# Edits to a minibinder against a bacterial DUF6036 domain-containing protein

The target is a bacterial DUF6036 domain-containing protein.

Target sequence: MTPLERALIALARRLSEIKVSYMLVGGMANAVWGEPRATLDIDVTVWVADEDIDRLVPALAREFTPRIDHPRRFIEETRVLPLRTTEGVNIDMIFGMLPFEQEAIERAVPVRIRGTEVRCCTPEDLILLKIISDRPQDRSDARGILLRRLADLDLNYLEPRIRELAEALGRPDITDLWEGWKREA

Starting binder sequence: DDEDEEIEKILKNLERQLNAYKNLPEEKRKAYEKAEKAYEEIKKKPTFLSLLYLYTLIQDLKPVF

A model of the two together, with the target as the first chain:
């Protein structure tokens, strides 16, 4: 078992113990659904009421050390709690605030890592988060998820939302990318 | 209404996040200016979808710790 796997398992167990709703996102979620690539960090989105944030940092402190001096202030300013495990694995905990994030956490699915259940962002929601990004790696990740998962993706959920995003942002290139990728699949 | 109030709360939070990153190193200046331009355009008539896009731009500014 790698330090990365131990860190993810510890985080998932702790968040479940303290009843914090969460989903795995980022590079590790991409490794579940898409084209694997080297990933050294853990990214999770949590849904925590503002009045509960003060209790969260101490609840995590036994296994996870903040990477910044004033965690409560940093969360307030950026909605990120950067943590590190005793083995040196970095975790970015993102405090969701958009309705999409809350809904995505509710849709999240269990994935088993070495027998431990981890809540993971759905492949559809991960595509949505990545396809609107301007970063080439995020576009590549979204394409990889589509190509590997086309038969299982819920297109009745995903495609209207891709079109809504393209329209809302004045970005028809998003729809063009998606349709081009489908032709490759 | 309740939806408009939620949108304004999110917009204000994204503005705070953007302001927290205004003193980034020179190599992040282009990304910051893109996020600032998007913020100025989106705040005129924000929607949950445009706020999600703005959020992705702001997350790209997050420094490595």
């Amino acid at each position: 078992m790698t330090p990365l796997e131990r860190a993810l398992i510890a985080l998932a167990r702790r968040l479940s113990e303290i009843k914090v709703s969460y989903m795995l996102v980022g590079g590790m979620a991409n490794a579940v659904w898409g084209e694997p690539r080297a990933t050294l960090d853990i990214d999770v989105t949590v849904w925590v009421a503002d009045e509960d944030i003060d209790r969260l940092v101490p609840a995590l402190a036994r296994e996870f050390t903040p990477r910044i001096d004033h965690p409560r202030r940093f969360i307030e300013e950026t909605r990120v709690l950067p943590l590190r495990t005793t083995e040196g694995v970095n975790i970015d905990m993102i405090f969701g605030m958009l309705p999409f994030e809350q809904e995505a956490i509710e849709r999240a699915v269990p994935v088993r890592i070495r027998g431990t259940e981890v809540r993971c962002c759905t492949p559809e929601d991960l595509i949505l988060l990545k396809i609107i990004s301007d970063r080439p790696q995020d576009r590549s990740d979204a394409r990889g998820i589509l190509l590997r998962r086309l038969a299982d993706l819920d297109l009745n959920y995903l495609e209207p939302r891709i079109r809504e995003l393209a329209e809302a942002l004045g970005r028809p290139d998003i729809t063009d990318l998606w349709e081009g990728w489908k032709r490759e699949a | 209404d309740d939806e408009d109030e939620e949108i304004e709360k999110i917009l204000k939070n994204l503005e705070r996040q953007l302001n927290a990153y205004k003193n980034l190193p020179e190599e992040k200046r282009k990304a910051y200016e893109k996020a600032e331009k998007a913020y100025e355009e989106i705040k005129k008539k924000p929607t949950f979808l445009s706020l999600l896009y703005l959020y992705t731009l702001i997350q790209d500014l997050k420094p490595v710790f």

All structures and binding effects described here are computed, and confirming them would take experiments.

## Q17L/L51N/Y55W

Binder Q17 rests on target T78, and L51 grazes target L98. Binder Y55 covers target M97 and L98 and hydrogen-bonds to E101. The mutant is about as good a predicted binder as the starting design, which remains the parent sequence.

L17 also reaches target R79 and M97, N51 stays peripheral, and W55 keeps the hydrogen bond. Tryptophan plausibly stands in for tyrosine because both combine an aromatic face with a donor group.

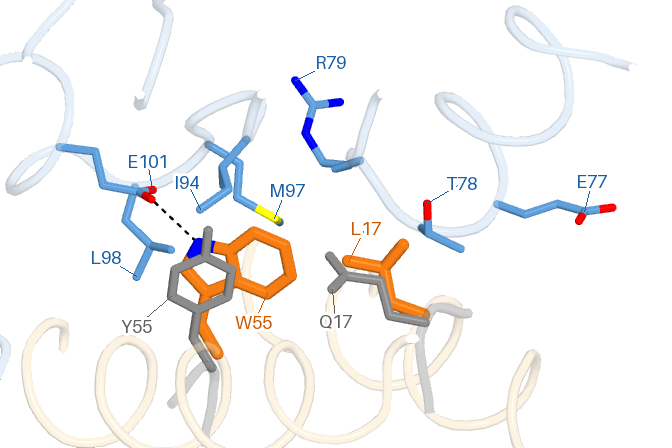
Y55W and Q17L near target T78, R79, M97, L98 and E101, with old side chains gray, new ones orange and target residues blue. Here and below, any dashes link polar atoms that lie close in one sampled model; only those that persist from model to model count as bonds in the text.

## Y21H

Binder Y21, in helix 1, lies against target T78. Histidine here gives a poorer predicted binder.

The smaller ring scarcely reaches T78, and binder Y55 loses its hydrogen bond to target E101. Tyrosine's reach may help seat the wider interface.

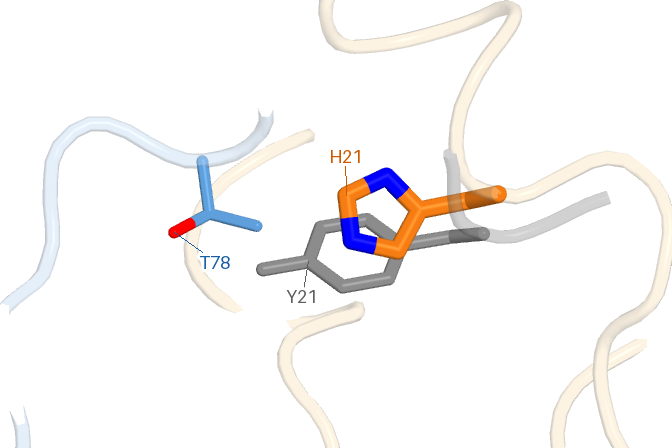
Y21H beside target T78.

## I10M/N13S/Q59E

Binder I10 contacts target L98, N13 meets target R79 and M97, and Q59 skims target T78, V80 and I94. This mutant is a far poorer predicted binder.

It cannot be placed reliably on the target, so no contacts explain the result. A charge near nonpolar V80 and I94 could be costly, but no edit is isolated.

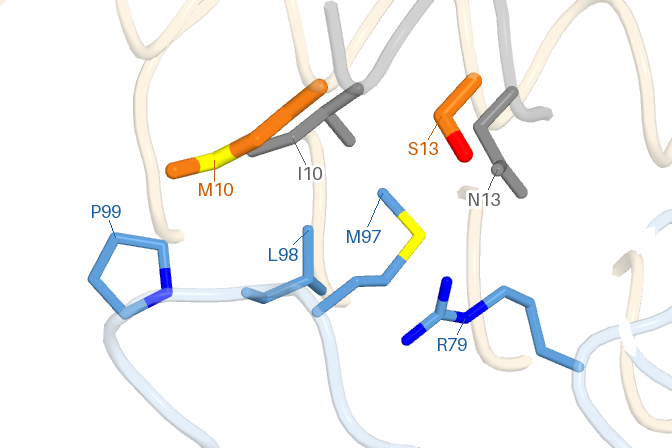
I10M and N13S near target R79, M97, L98 and P99.

## I10V/N13Y/A20R

Along helix 1, binder I10 touches target L98, N13 touches target R79 and M97, and A20 grazes target E77 and T78. Together the edits make a far poorer predicted binder.

R20 forms a salt bridge with target E77, but the binder shifts, and its L14, Q17 and Y21 lose their contacts. The bulkier Y13 and R20 may displace the helix, costing more than the ion pair returns.

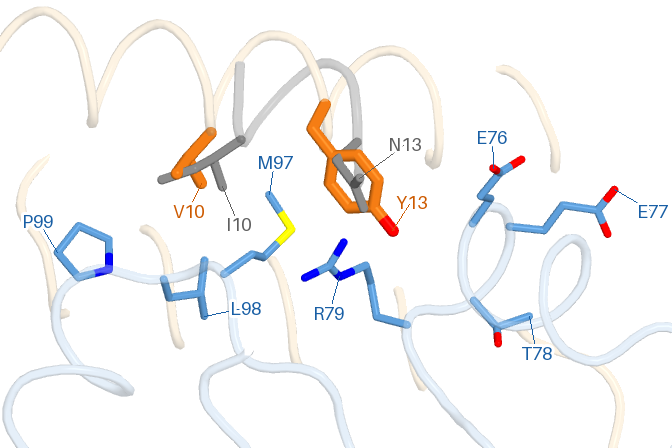
N13Y and I10V near target E77, R79, M97 and L98.

## F48I

In helix 3, binder F48 sits against target P99. The isoleucine mutant is a poorer predicted binder than the parent sequence.

I48 still touches P99. Aromatic faces stack well on proline rings, and a branched aliphatic chain probably fits less well.

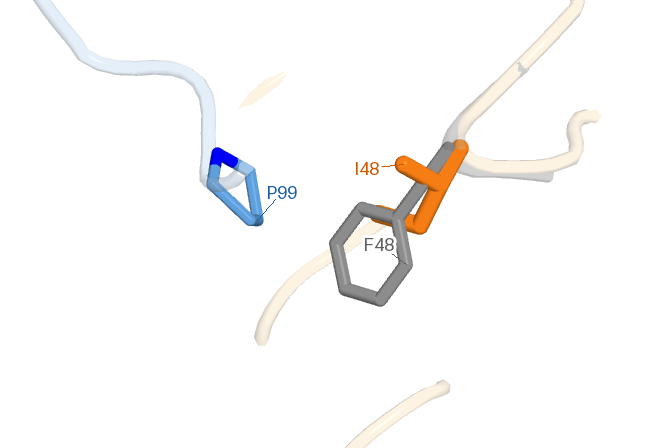
F48I beside target P99.

## L51V

Binder L51, also in helix 3, makes only glancing contact with target L98. With valine, the design is a far poorer predicted binder.

No dependable bound arrangement emerges, leaving the cause uncertain. Since asparagine is tolerated in Q17L/L51N/Y55W, valine's β-branching within a helix is a likelier problem than lost bulk.

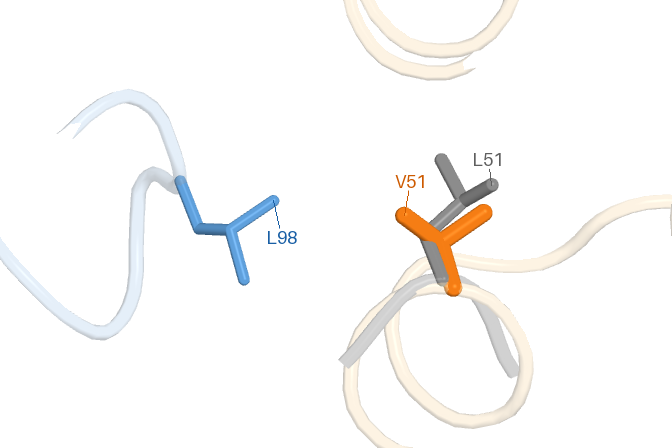
L51V beside target L98.

## L52A/D60I/K62F

Binder L52 nestles against target F100 and I132. D60 forms a salt bridge with target R135, and K62 forms one with target D92 while touching V80. The result is a far poorer predicted binder.

A52 hardly reaches the target, and both salt bridges vanish, although F62 adds contacts with target F74 and P82. These apparently cannot offset the losses, whose individual costs are unresolved.

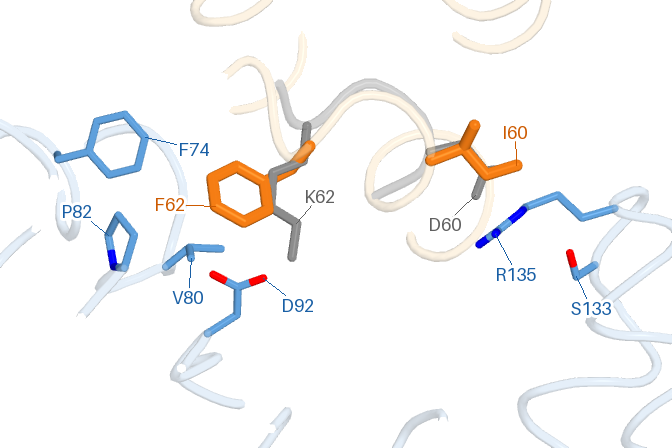
K62F and D60I near target F74, V80, P82, D92 and R135.

## Y53S

Binder Y53 projects from helix 3 onto target L169. Serine makes the mutant a far poorer predicted binder.

S53 still contacts L169, so the contact pattern alone does not explain the drop. A large ring probably buries more nonpolar surface, and serine may also weaken the helix.

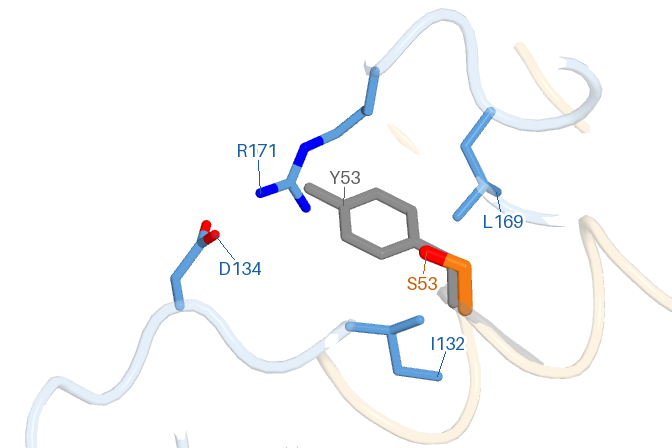
Y53S near target I132, D134, L169 and R171.

## R16K

Binder R16, in helix 1, lies alongside target E77. As a predicted binder, the mutant is comparable to the parent sequence, which is retained.

K16 keeps the contact and the positive charge, suggesting that arginine's particular shape matters little here.

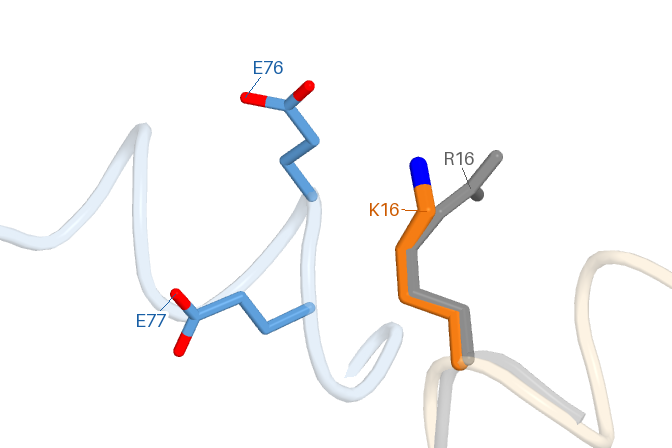
R16K near target E76 and E77.

## N13Q/R16N/Q59M

Binder N13 meets target R79 and M97, R16 meets target E77, and Q59 skims target T78, V80 and I94. The mutant is a similarly good predicted binder and is not carried forward.

Q13 adds a hydrogen bond to the backbone of target E76, and M59 settles against nonpolar target V80 and I94, while N16 largely withdraws from E77. Gains and losses may cancel.

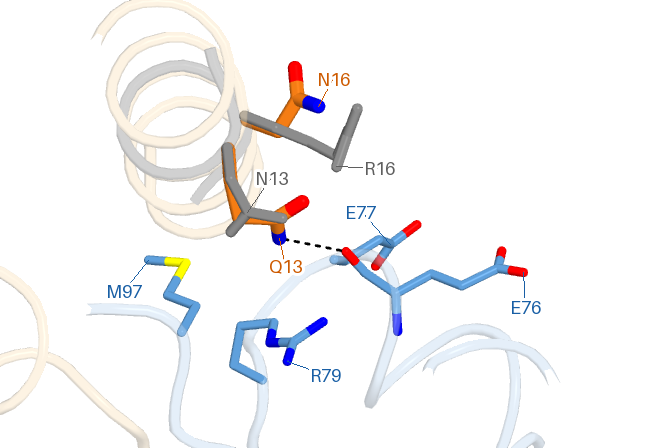
N13Q and R16N near target E76, E77, R79 and M97.

## N13S

Binder N13, which touches target R79 and M97, now changes alone. This mutant is a better predicted binder and becomes the parent sequence.

S13 keeps the M97 contact and gives up R79. A small side chain may let helix 1 settle more comfortably, though the contacts do not establish this. The drop with I10M/N13S/Q59E therefore probably stems from the other edits or their combination.

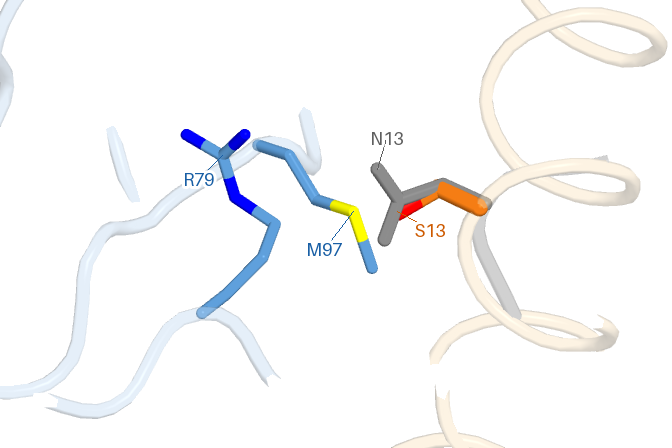
N13S near target R79 and M97.

## S13E/F48Y/Y53F

In the new parent sequence, S13 touches target M97 and F48 touches target P99, while Y53 contacts target L169 and hydrogen-bonds to D134. A far poorer predicted binder results.

The new side chains keep the nonpolar partners, but F53 cannot form the hydrogen bond, and binder R16, Q17 and Y21 lose packing against target E77 and T78. Glutamate near acidic target E76 and E77 might disturb helix 1, although it is not tested alone.

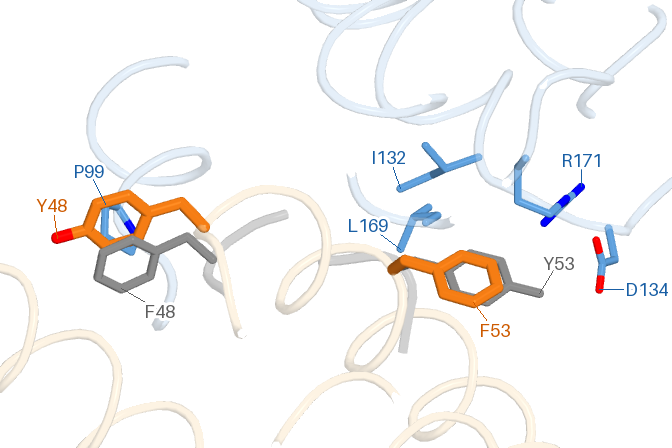
Y53F and F48Y near target P99, I132, D134 and L169.

## Q17M/Y39F/Y53F

Binder Q17 touches target T78 and shares a backbone hydrogen bond with E77. Y39, in helix 2, has no lasting target contact, and Y53 engages target D134 and L169. The mutant is neither a clearly better nor a clearly poorer predicted binder, so the parent sequence stands.

M17 additionally reaches target R79, and F53 trades the hydrogen bond for contact with target I132. Set beside Y53S, this suggests that the ring matters more than its hydroxyl, though the accompanying edits may compensate.

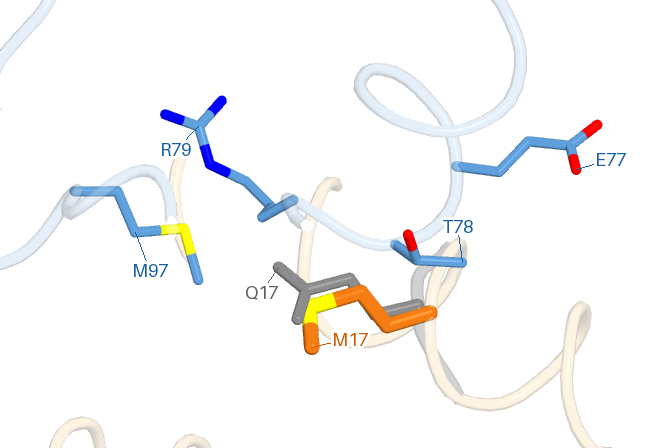
Q17M near target E77, T78, R79 and M97.

## D1S/L49A/T56V

Binder D1 has no persistent target partner. In helix 3, L49 contacts target E164, L165 and A168, and T56 contacts target I132. The combination is a better predicted binder, and all three edits join N13S in the parent sequence.

A49 only brushes the target helix, V56 touches target I132 and S133, and binder K62 gains a salt bridge with target D43. Replacing threonine's hydroxyl with a methyl may suit nonpolar I132, and alanine may ease crowding, but no single edit can be credited.

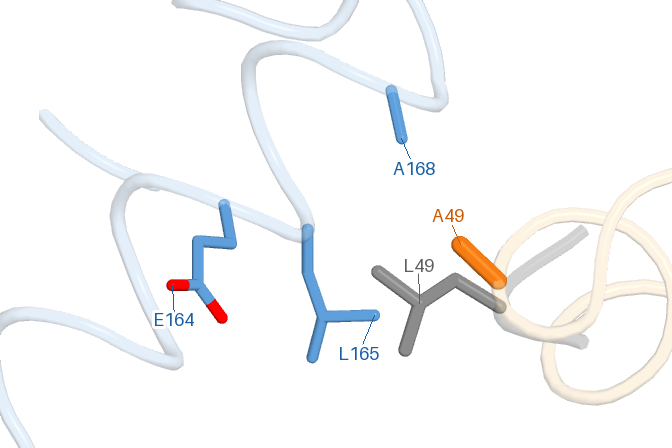
L49A near target E164, L165 and A168.

## R16K in the updated parent sequence

Binder R16 now donates a hydrogen bond to the backbone of target E76. Lysine yields an essentially equivalent predicted binder and is not adopted.

K16 lies against target E77 instead, apparently an even exchange.

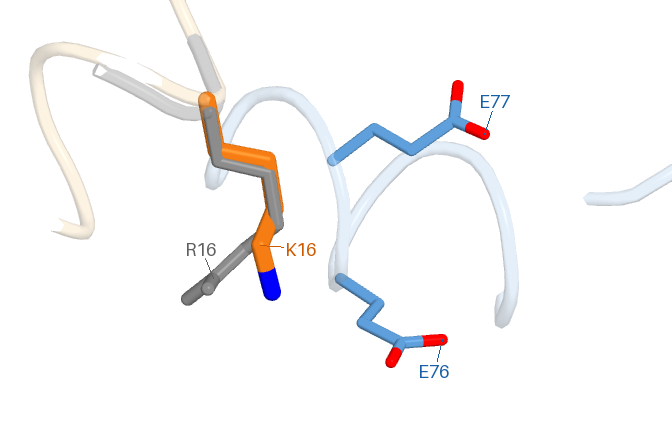
R16K beside target E76 and E77.

## E6L/R16K/D60E

Binder E6 grazes target P99, and R16 bonds to the backbone of target E76. D60 pairs with target R135, close to the like-charged target D138. This mutant is about as good a predicted binder as the parent sequence, which stays in place.

L6 rests on P99, K16 moves to target E77, and E60 keeps its salt bridge while hydrogen-bonding to target S133. The added contacts seem to bring little net benefit.

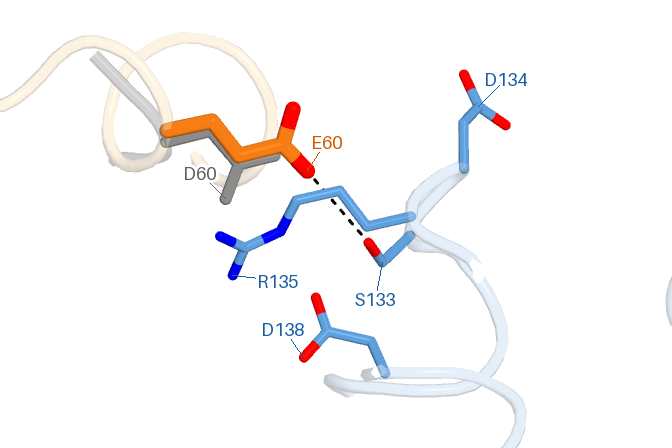
D60E near target S133, D134, R135 and D138.

## K34R

From helix 2, binder K34 forms a salt bridge with target D134. Arginine gives a comparable predicted binder, and lysine is kept.

R34 preserves the bridge, and binder L57 gains contact with D134. Either positive side chain appears adequate.

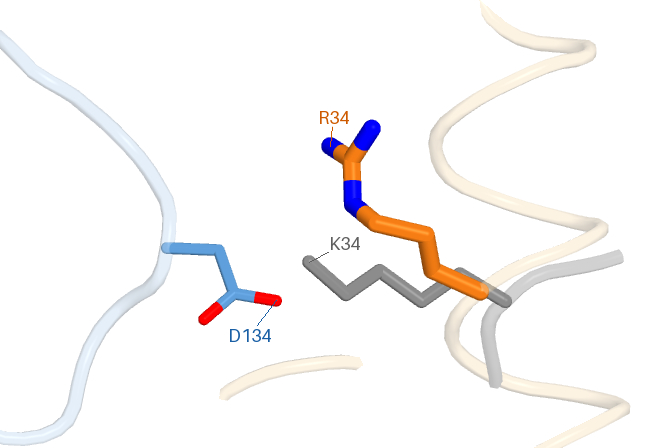
K34R beside target D134.

## D60E

Binder D60, paired with target R135 and near target D138, changes alone. As a predicted binder the mutant is roughly level with the parent sequence, which is unchanged.

E60 adds hydrogen bonds to target S133 and R135 but stays near D138, while binder F65 loses contact with target R67. The conserved salt bridge probably matters more than side-chain length.

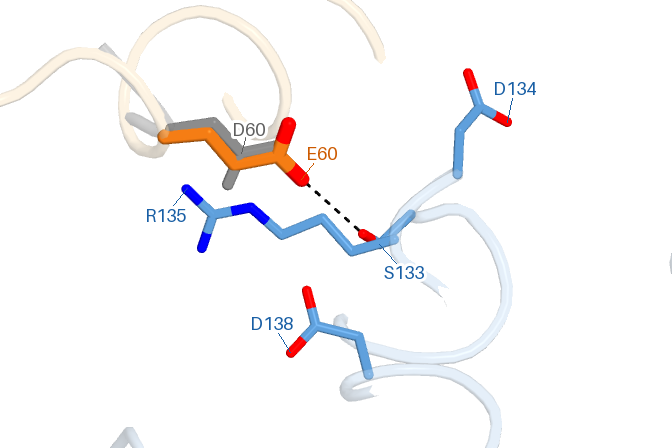
D60E among target S133, D134, R135 and D138.

## Final design: D1S/N13S/L49A/T56V

The best design overall is a far better predicted binder than the starting one, and its interface is modelled with confidence.

Final sequence: SDEDEEIEKILKSLERQLNAYKNLPEEKRKAYEKAEKAYEEIKKKPTFASLLYLYVLIQDLKPVF

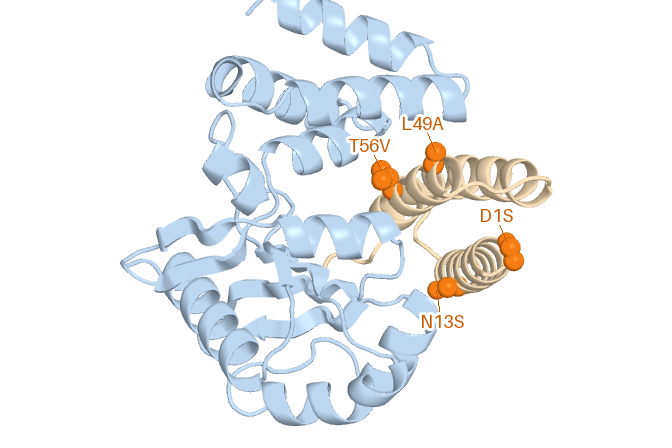
The final complex, with the target pale blue, the binder pale orange and the D1S/N13S/L49A/T56V side chains as orange spheres.

The predictions favor a largely nonpolar face on binder helix 3. It places F48 on target P99, L52 among target L98, F100 and I132, and an aromatic residue at 53 against target L169. An aromatic hydrogen-bond donor at 55 suits target M97, L98 and E101. Binder A49 and V56 are favored as a set with S1. On helix 1, I10 and L14 cover target L98 and M97, serine is preferred to asparagine at 13, and tyrosine at 21 reaches target T78.

Around this core, the favored designs keep complementary charges: a positive residue at 34 for target D134, an acidic one at 60 for target R135, and K62 for target D43 and D92. Either arginine or lysine serves at 16. The predictions disfavor replacing the rings at binder positions 21, 48 and 53 with smaller side chains, placing valine at 51, and accepting new contacts that come with a displaced helix 1 or the combined loss of core packing and salt bridges.